Student: The target is the HicB-like antitoxin of toxin-antitoxin system domain-containing protein from Bacillaceae.

Target sequence: MPMYKFYAMIDREKLDGTGHYMVSFPDVENCFTYGEDMQEAVSNAHDALRELLIVEEQRGKGIPKASKLPDLVLKQGASYVLIEVNTDVKREAV

Starting antibody Fv: VH: QVQLQESGPGLVKPSETLSLTCAVSGYSISGLFSLGWIRQPPGKGLEWIGSIFLTGSTSYNPSLKSRVTISVDTSKNQFSLKLSSVTAADTAVYYCAGEELDDLDSFNWGQGTLVTVSS VL: QSVLTQPPSVSAAPGQKVTISCSGSSSFIGYMYVSWYQQLPGTAPKRLIYDNSERPSGIPDRFSGSKSGTSATLGITGLQTGDEADYYCGTDFAFRPGVFGGGTKLEIK

Backbone model:
């Protein structure tokens, strides 16, 4: 069962003229989301990462190597949160 | 090939709930990775409303999310949009769209259905 | 308003080349897969480009997409009168969040 851990970078920027918590992943190109507060941003980071990696696995794209926190180039004022996801798309409800 | 068709009332009164259904044919809806609703006010650009994913998670446009519900009925091979408390600003052509998990070329739109919000 | 900015219109003569830009903050556009959509008058949109630069089957190679840190670009070469349409950049539908640019009207003159 594939299990991945990647750091999300969460930063407050305007999305559409309002302040939102913007989410990106330093090691996962093209994975992006946002939330109205930190709790929503972290929840959306989990879902966005999981959905992207499911597609990347299914379509045979390479999964990037996760960095450890000391190896990241940190943006001033951003928060970094470790996000853990399981990409098992075939799991049935119990 | 996945085919999608919107249906629902073309006229909705202000303050009521807009309710649309998208019928999926040519493929089982339970095998589609993403399903979504997009709208376009007359003469204006495209606006994403929200999406529901194979994982069961949803994502909604922040400007609409307090009024939007998207749900899937796998037994009918359909998914739906409900948008509550409508105003004239919700008048638009509404499109449904979907994409298969294992086919990068599979993304497809419905033909669109005009919904007018008027007294 | 839109987090993705496009010029309202561009124009060119048949046979020429045009580019349509899509820009946003570097924190936004640089972190998302970009798709491009064509909407012919009176029709539903059609996806021309996904994953920044990939073409679906049936889309001719005179349509191209690219992305650099602060912007994405749709290129159209060998312009035909049938290319007159509205063009939208946006996120790939399969990925969150869903966002569209404001659209660019291409006029063939």
């Amino acid at each position: 069962m594939p299990m991945y851990k990647f750091y999300a970078m969460i930063d407050r920027e305007k999305l559409d003229g309002t302040g939102h918590y913007m989410v990106s992943f330093p090691d996962v190109e093209n994975c992006f989301t946002y939330g109205e507060d930190m709790q929503e941003a972290v929840s959306n980071a989990h879902d966005a990462l999981r959905e992207l990696l499911i597609v990347e696995e299914q379509r045979g794209k390479g999964i990037p190597k996760a960095s450890k926190l000391p190896d990241l180039v940190l943006k001033q004022g951003a928060s970094y949160v470790l996000i853990e996801v399981n990409t098992d798309v075939k799991r049935e409800a119990v | 090939q996945v085919q999608l068709q919107e249906s629902g009332p073309g006229l909705v009164k202000p303050s009521e709930t807009l309710s649309l259904t998208c019928a999926v044919s040519g493929y089982s809806i339970s095998g589609l990775f993403s399903l979504g609703w997009i709208r376009q006010p007359p003469g204006k650009g495209l606006e994403w409303i929200g999406s529901i994913f194979l994982t069961g998670s949803t994502s909604y446009n922040p400007s609409l999310k307090s009024r939007v519900t998207i749900s899937v009925d796998t037994s009918k091979n359909q998914f739906s949009l409900k948008l509550s408390s409508v105003t004239a600003a919700d008048t638009a052509v509404y499109y449904c769209a979907g994409e298969e998990l294992d086919d990068l070329d599979s993304f497809n739109w419905g033909q669109g259905t005009l919904v007018t919000v008027s007294s | 308003q839109s987090v993705l900015t496009q010029p309202p219109s561009v124009s060119a003569a048949p046979g020429q080349k045009v580019t349509i830009s899509c820009s946003g903050s570097s924190s936004f556009i640089g972190y998302m897969y970009v798709s491009w959509y064509q909407q012919l008058p009176g029709t539903a949109p059609k996806r021309l480009i996904y994953d920044n630069s990939e073409r679906p089957s049936g889309i001719p190679d005179r349509f191209s997409g690219s992305k650099s840190g602060t912007s994405a670009t749709l290129g159209i070469t060998g312009l035909q009168t049938g290319d007159e349409a509205d063009y939208y950049c946006g996120t790939d539908f399969a990925f969150r969040p869903g966002v569209f640019g404001g659209g660019t009207k291409l006029e063939i003159k």

Tutor: All structures and shifts in binding here are computed predictions, and none is confirmed by measurement.

Student: Numbering sequentially along each chain, what does heavy p.Glu99Trp / light p.Tyr33Leu do?

Tutor: Predicted binding is reduced, so the start remains the running best. Heavy Glu99 in CDR-H3 forms a salt bridge with target Arg59, while tryptophan finds no lasting partner. In CDR-L1, leucine keeps light Tyr33's contact with target Asn30 but loses its packing on target Leu52 and hydrogen bond to target Glu56. Either change could be responsible.

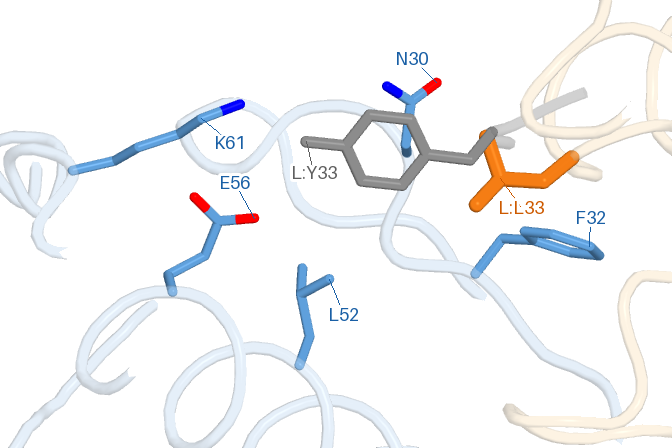
Light p.Tyr33Leu is shown with the old side chain gray, the new one orange, and target residues including Asn30, Leu52 and Glu56 blue. Only one of the repeated predictions is pictured each time, with dashes for its possible hydrogen bonds; the text goes by what most predictions agree on, which may be fewer bonds.

Student: What about heavy p.Asp103Ser / light p.Asp51Glu?

Tutor: This design is superior by the score and becomes the running best. Heavy Ser103 in CDR-H3 gains a backbone hydrogen bond to target Arg59, where aspartate has no stable contact. The longer light Glu51 in CDR-L2 preserves the salt bridge to target Lys61. Neither change can take the credit alone.

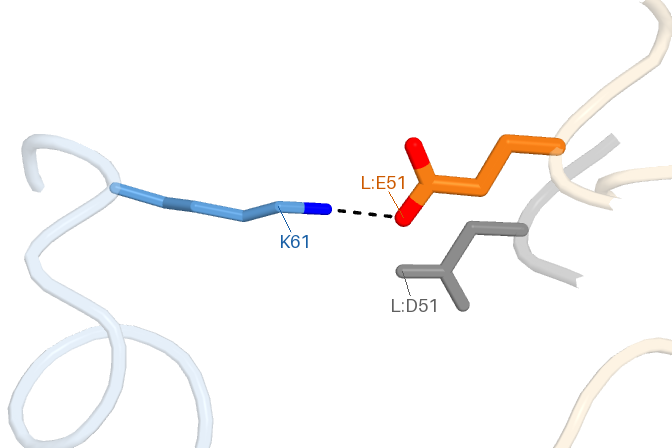
Light p.Asp51Glu is shown with target Lys61.

Student: And heavy p.Leu54Tyr / light p.Arg96Phe?

Tutor: The pair is predicted to impair binding and is dropped. Heavy position 54 in CDR-H2 trades target Val89 for Ile54 and Arg91. Light Arg96 in CDR-L3 rests against target Ala48 and pairs with target Glu51, whereas the uncharged phenylalanine only grazes target Phe32 and Thr33.

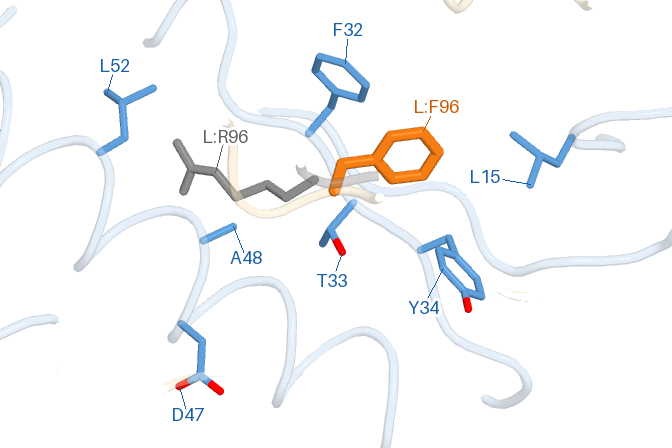
Light p.Arg96Phe appears among target residues including Phe32, Thr33 and Ala48.

Student: How does heavy p.Leu104Ala fare?

Tutor: Predicted binding is improved, and the change is carried forward. This CDR-H3 leucine lies against target Arg59 and Lys61, while alanine just brushes Arg59, and heavy Ser103 loses its hydrogen bond. The contacts do not explain the gain, though less bulk may suit a place beside these charged side chains.

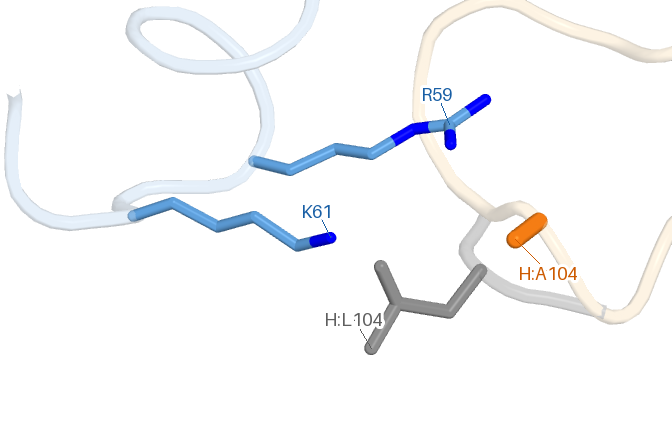
Heavy p.Leu104Ala is shown with target Arg59 and Lys61.

Student: What comes of heavy p.Asp102Arg / light p.Tyr31Arg?

Tutor: Predicted binding is essentially unchanged, so neither is kept. Heavy position 102 in CDR-H3 hydrogen-bonds to target Gln58 with either charge. Light position 31 in CDR-L1 exchanges packing on target Met9 and Ser24 for Phe32, retaining its backbone-to-backbone bond with target Asn30.

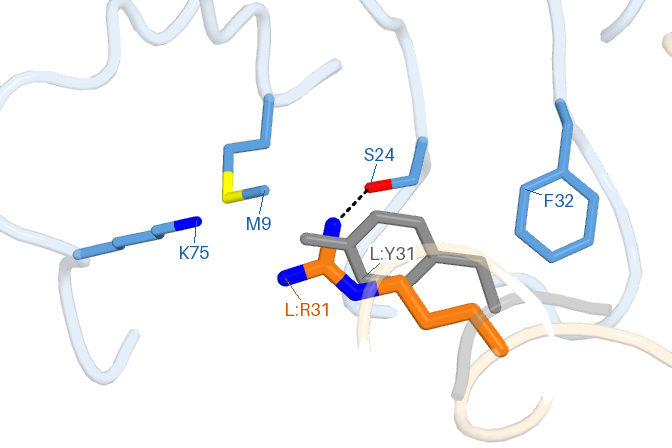
Light p.Tyr31Arg is drawn with target Met9, Ser24, Phe32 and Lys75.

Student: What does heavy p.Thr55Asp do?

Tutor: It is inferior by the score and is set aside. Heavy Thr55 in CDR-H2 hydrogen-bonds to target Glu51. Aspartate gains a salt bridge to target Arg50 but puts a negative charge beside that glutamate. The repulsion and lost hydrogen bond probably outweigh the new pairing.

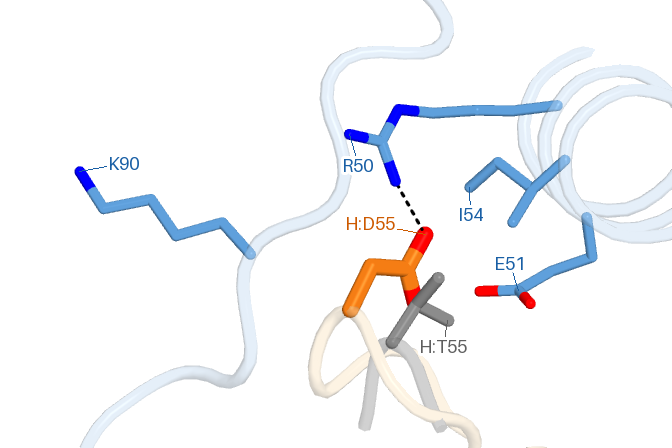
Heavy p.Thr55Asp appears with target Arg50, Glu51, Ile54 and Lys90.

Student: And light p.Arg96Phe by itself?

Tutor: It is about level by the score, so arginine stays. The salt bridge to target Glu51 disappears, but the ring settles against target Thr33 and Ala48, and heavy Thr55 and Ser57 add contacts with target Glu51. These may compensate, and the bridge appears replaceable.

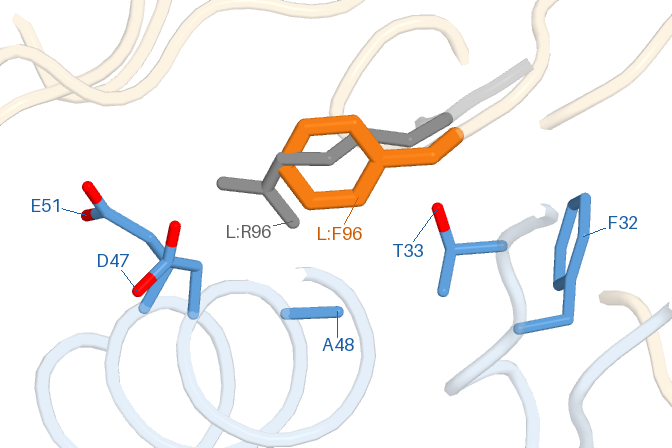
Light p.Arg96Phe is shown with target residues including Thr33, Ala48 and Glu51.

Student: What about heavy p.Ser30Lys?

Tutor: Predicted binding stays about the same, and so the running best stands. Heavy Ser30 in CDR-H1 has no persistent contact here, while lysine forms a salt bridge with target Glu92. Such a pair may only repay the cost of shedding water and ordering a flexible side chain.

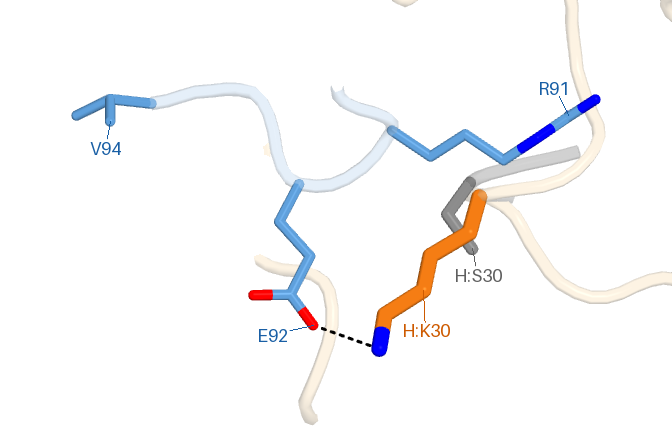
Heavy p.Ser30Lys is drawn with target Arg91, Glu92 and Val94.

Student: How does heavy p.Glu99Asp / p.Glu100Tyr compare?

Tutor: Predicted binding is reduced, and both glutamates stay. These CDR-H3 positions still engage target Arg59, heavy Asp99 by a salt bridge and heavy Tyr100 through its backbone. The visible loss is nearby, in heavy Asp102's hydrogen bond to target Gln58.

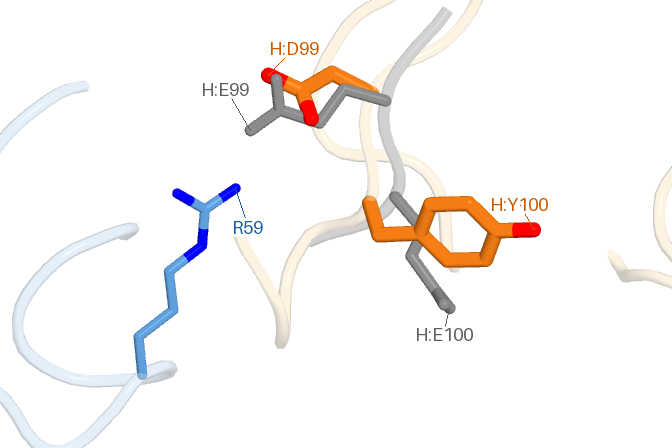
Heavy p.Glu99Asp / p.Glu100Tyr is shown with target Arg59.

Student: What happens with heavy p.Thr55His / light p.Phe28Tyr / light p.Tyr31Phe / light p.Arg96Ala?

Tutor: This design is inferior by the score and is not kept. Heavy His55 still hydrogen-bonds to target Glu51. In CDR-L1, light Tyr28 trades target Phe32 for Glu13, and light Phe31 loses target Met9. Light Ala96 gives up target Ala48 and Glu51, with little side chain to offer instead. That is a plausible cost, but it is not isolated.

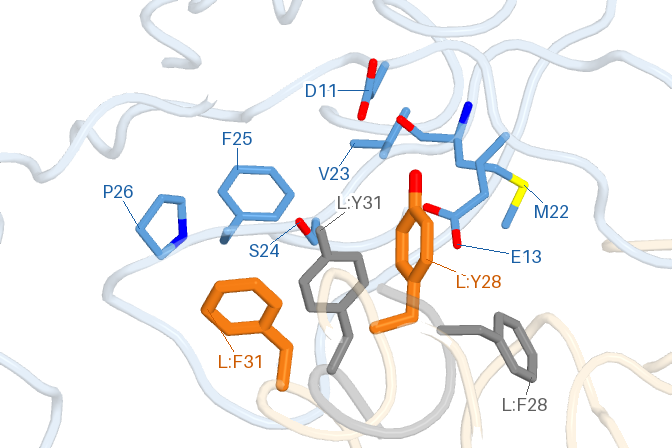
Light p.Tyr31Phe / p.Phe28Tyr appears with target residues including Glu13, Met22 and Ser24.

Student: And light p.Tyr33Asp / p.Thr91Asp / p.Phe95Leu / p.Arg96Lys?

Tutor: Together they are predicted to impair binding and are discarded. Light Tyr33 leans on target Glu29, so aspartate there brings like charges together. In CDR-L3, light Asp91 keeps little of threonine's contact with target Phe32, and light Lys96 fails to reproduce arginine's salt bridge. Light Leu95 reaches target Leu52, apparently without offsetting the rest.

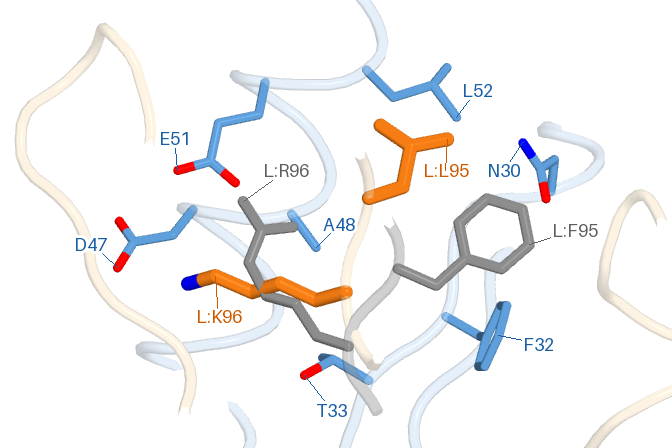
Light p.Arg96Lys / p.Phe95Leu is drawn with target residues including Phe32, Glu51 and Leu52.

Student: What does heavy p.Glu100Tyr do alone?

Tutor: It reduces predicted binding, so glutamate remains. The backbone bond to target Arg59 survives, but heavy Asp102 again loses its bond to target Gln58. This change could therefore account for the earlier pair's result. Glutamate may help through loop shape or its negative charge.

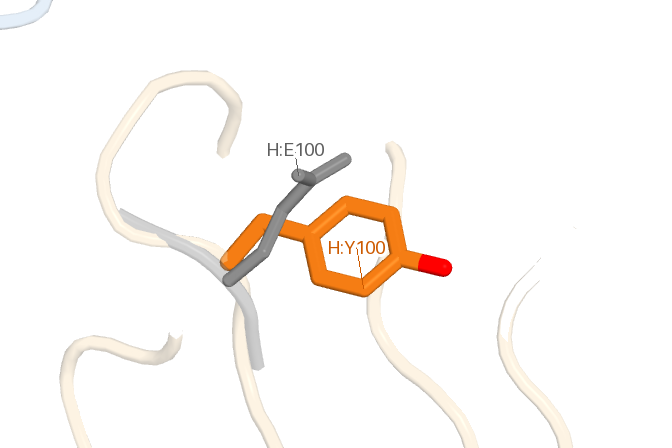
Heavy p.Glu100Tyr is shown with no target residue near enough to draw.

Student: What about heavy p.Phe53Trp / light p.Ser27Leu / light p.Met32Leu / light p.Arg96Asp?

Tutor: Predicted binding is greatly reduced, and none is kept. Heavy Trp53 in CDR-H2 still meets target Glu51. In CDR-L1, light Leu27 loses serine's hydrogen bond to target Glu13, while light Leu32 stays against target Phe32. Light Asp96 bonds to target Thr33 but abandons Ala48 and Glu51. An acid probably suits the region around target Asp47 and Glu51 poorly, though the other changes may contribute.

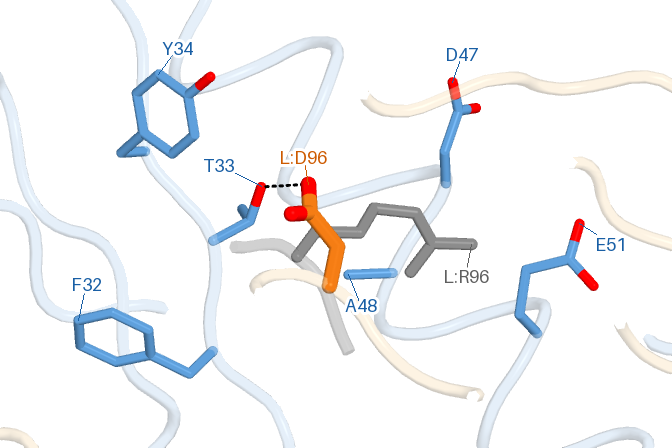
Light p.Arg96Asp appears with target residues including Thr33, Asp47 and Glu51.

Student: How does heavy p.Leu101Asp / light p.Phe95Arg fare?

Tutor: By the score it is inferior, leaving the running best in place. Heavy Leu101 in CDR-H3 covers target Val55 and Gln58 and bonds through its backbone to target Arg59. Aspartate exchanges all this for a salt bridge with target Arg91. Light Arg95, replacing a phenylalanine with no settled contact, puts positive charge near target Arg59. Both lost packing and repulsion could matter.

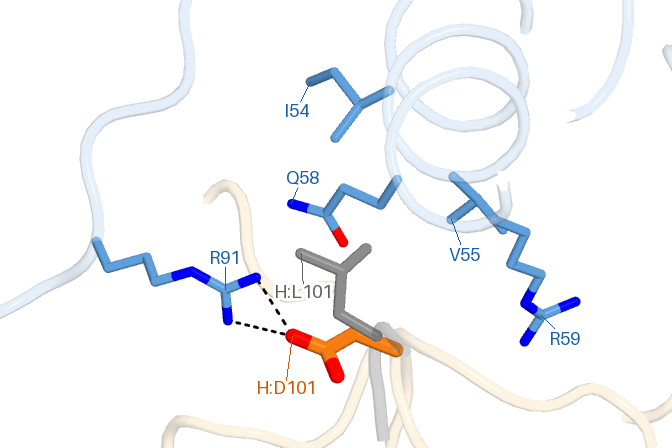
Heavy p.Leu101Asp is shown with target residues including Val55, Gln58, Arg59 and Arg91.

Student: And heavy p.Ala104Val / light p.Phe95Ser?

Tutor: This pair is predicted to impair binding and is dropped. Heavy Val104 skims target Arg59 just as alanine does, and light Ser95 gains contact with target Phe32. The contacts offer no clear explanation.

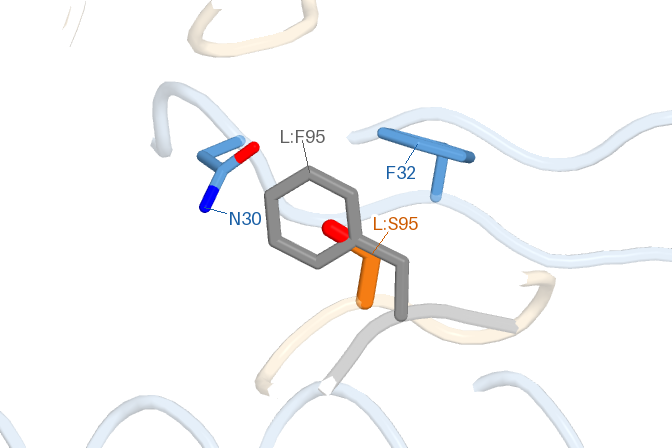
Light p.Phe95Ser is drawn with target Asn30 and Phe32.

Student: What comes of heavy p.Ser103Asp / light p.Tyr31Arg / light p.Met32Leu / light p.Pro97Leu?

Tutor: Predicted binding is improved, making this the running best. Light Arg31 leaves tyrosine's partners, target Met9 and Ser24, to hydrogen-bond with the backbone of target Phe25, Pro26 and Val28 and lie against Pro26 and Phe32. Light Leu32 and, in CDR-L3, Leu97 keep contact with target Phe32, while heavy position 103 still only grazes target Arg59. Arginine suits backbone carbonyls, but it lacks these bonds in the earlier design containing it, so any benefit may depend on the accompanying changes.

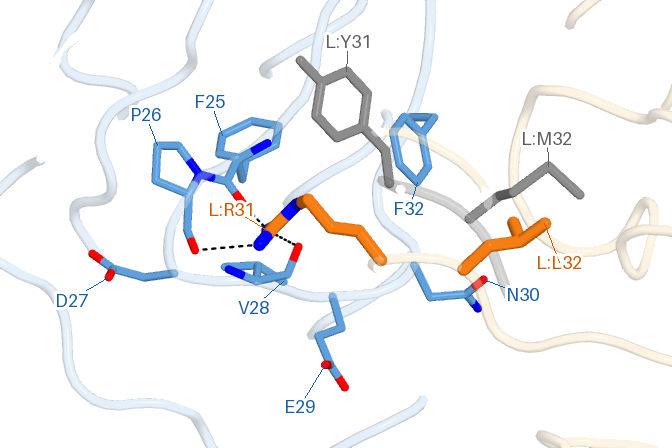
Light p.Tyr31Arg / p.Met32Leu appears with target residues including Phe25, Pro26, Val28 and Phe32.

Student: What does heavy p.Leu54Tyr do alone?

Tutor: It is inferior by the score, so leucine stays. Tyrosine replaces a faint contact with target Val89 by packing on target Ile54, but light Arg31 loses its bond to target Val28 and light Arg96 its contact with target Asp47. The larger ring may shift how the antibody sits.

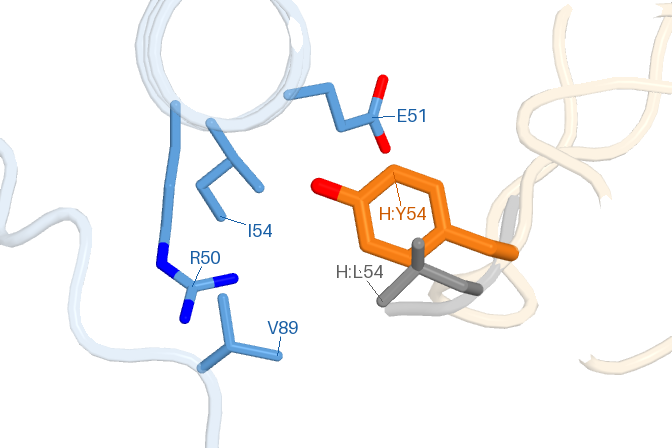
Heavy p.Leu54Tyr is shown with target Arg50, Glu51, Ile54 and Val89.

Student: Which design is best overall?

Tutor: The one carrying heavy p.Leu104Ala and light p.Tyr31Arg / p.Met32Leu / p.Asp51Glu / p.Pro97Leu, with heavy position 103 back at aspartate. It is far superior to the start by the score, and its interface is confidently predicted.

Final sequence: VH: QVQLQESGPGLVKPSETLSLTCAVSGYSISGLFSLGWIRQPPGKGLEWIGSIFLTGSTSYNPSLKSRVTISVDTSKNQFSLKLSSVTAADTAVYYCAGEELDDADSFNWGQGTLVTVSS VL: QSVLTQPPSVSAAPGQKVTISCSGSSSFIGRLYVSWYQQLPGTAPKRLIYENSERPSGIPDRFSGSKSGTSATLGITGLQTGDEADYYCGTDFAFRLGVFGGGTKLEIK

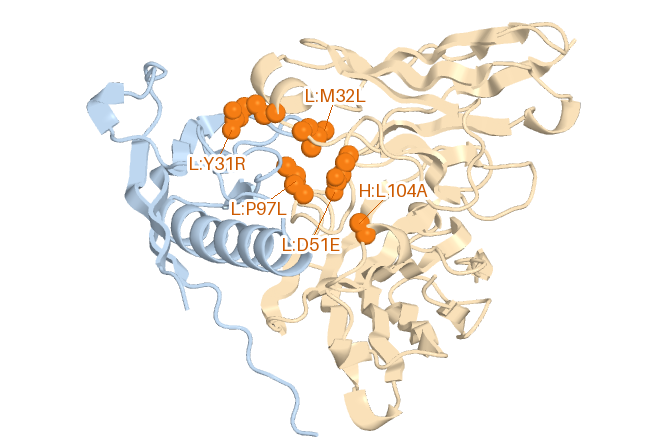
The whole final complex shows the target pale blue, the binder pale orange, and side chains differing from the start as orange spheres.

Student: So what does this target want from a binder?

Tutor: On the heavy chain, the predictions favor uncharged hydrogen-bond donors, Thr55 and Ser57, at target Glu51, with aromatic Phe33 and Phe53 alongside. Around target Val55, Gln58 and Arg59, they favor acidic heavy Glu99 and Glu100, nonpolar heavy Leu101 and small heavy Ala104.

On the light chain, they favor nonpolar Phe28, Leu32 and Leu97 around target Phe32, together with light Arg31 reaching the target backbone. Light Tyr33 lies against target Glu29 and Asn30, light Phe95 meets target Leu52, and light Glu51 pairs with target Lys61. Light position 96 accepts arginine or phenylalanine against target Ala48.

The predictions argue against aspartate at heavy 55 and tyrosine at heavy 54 or 100. With less certainty, because the changes come in groups, they disfavor acids at heavy 101 and light 33 or 96, and arginine at light 95. Overall, they favor preserving packing and hydrogen bonds over trading them for a new salt bridge.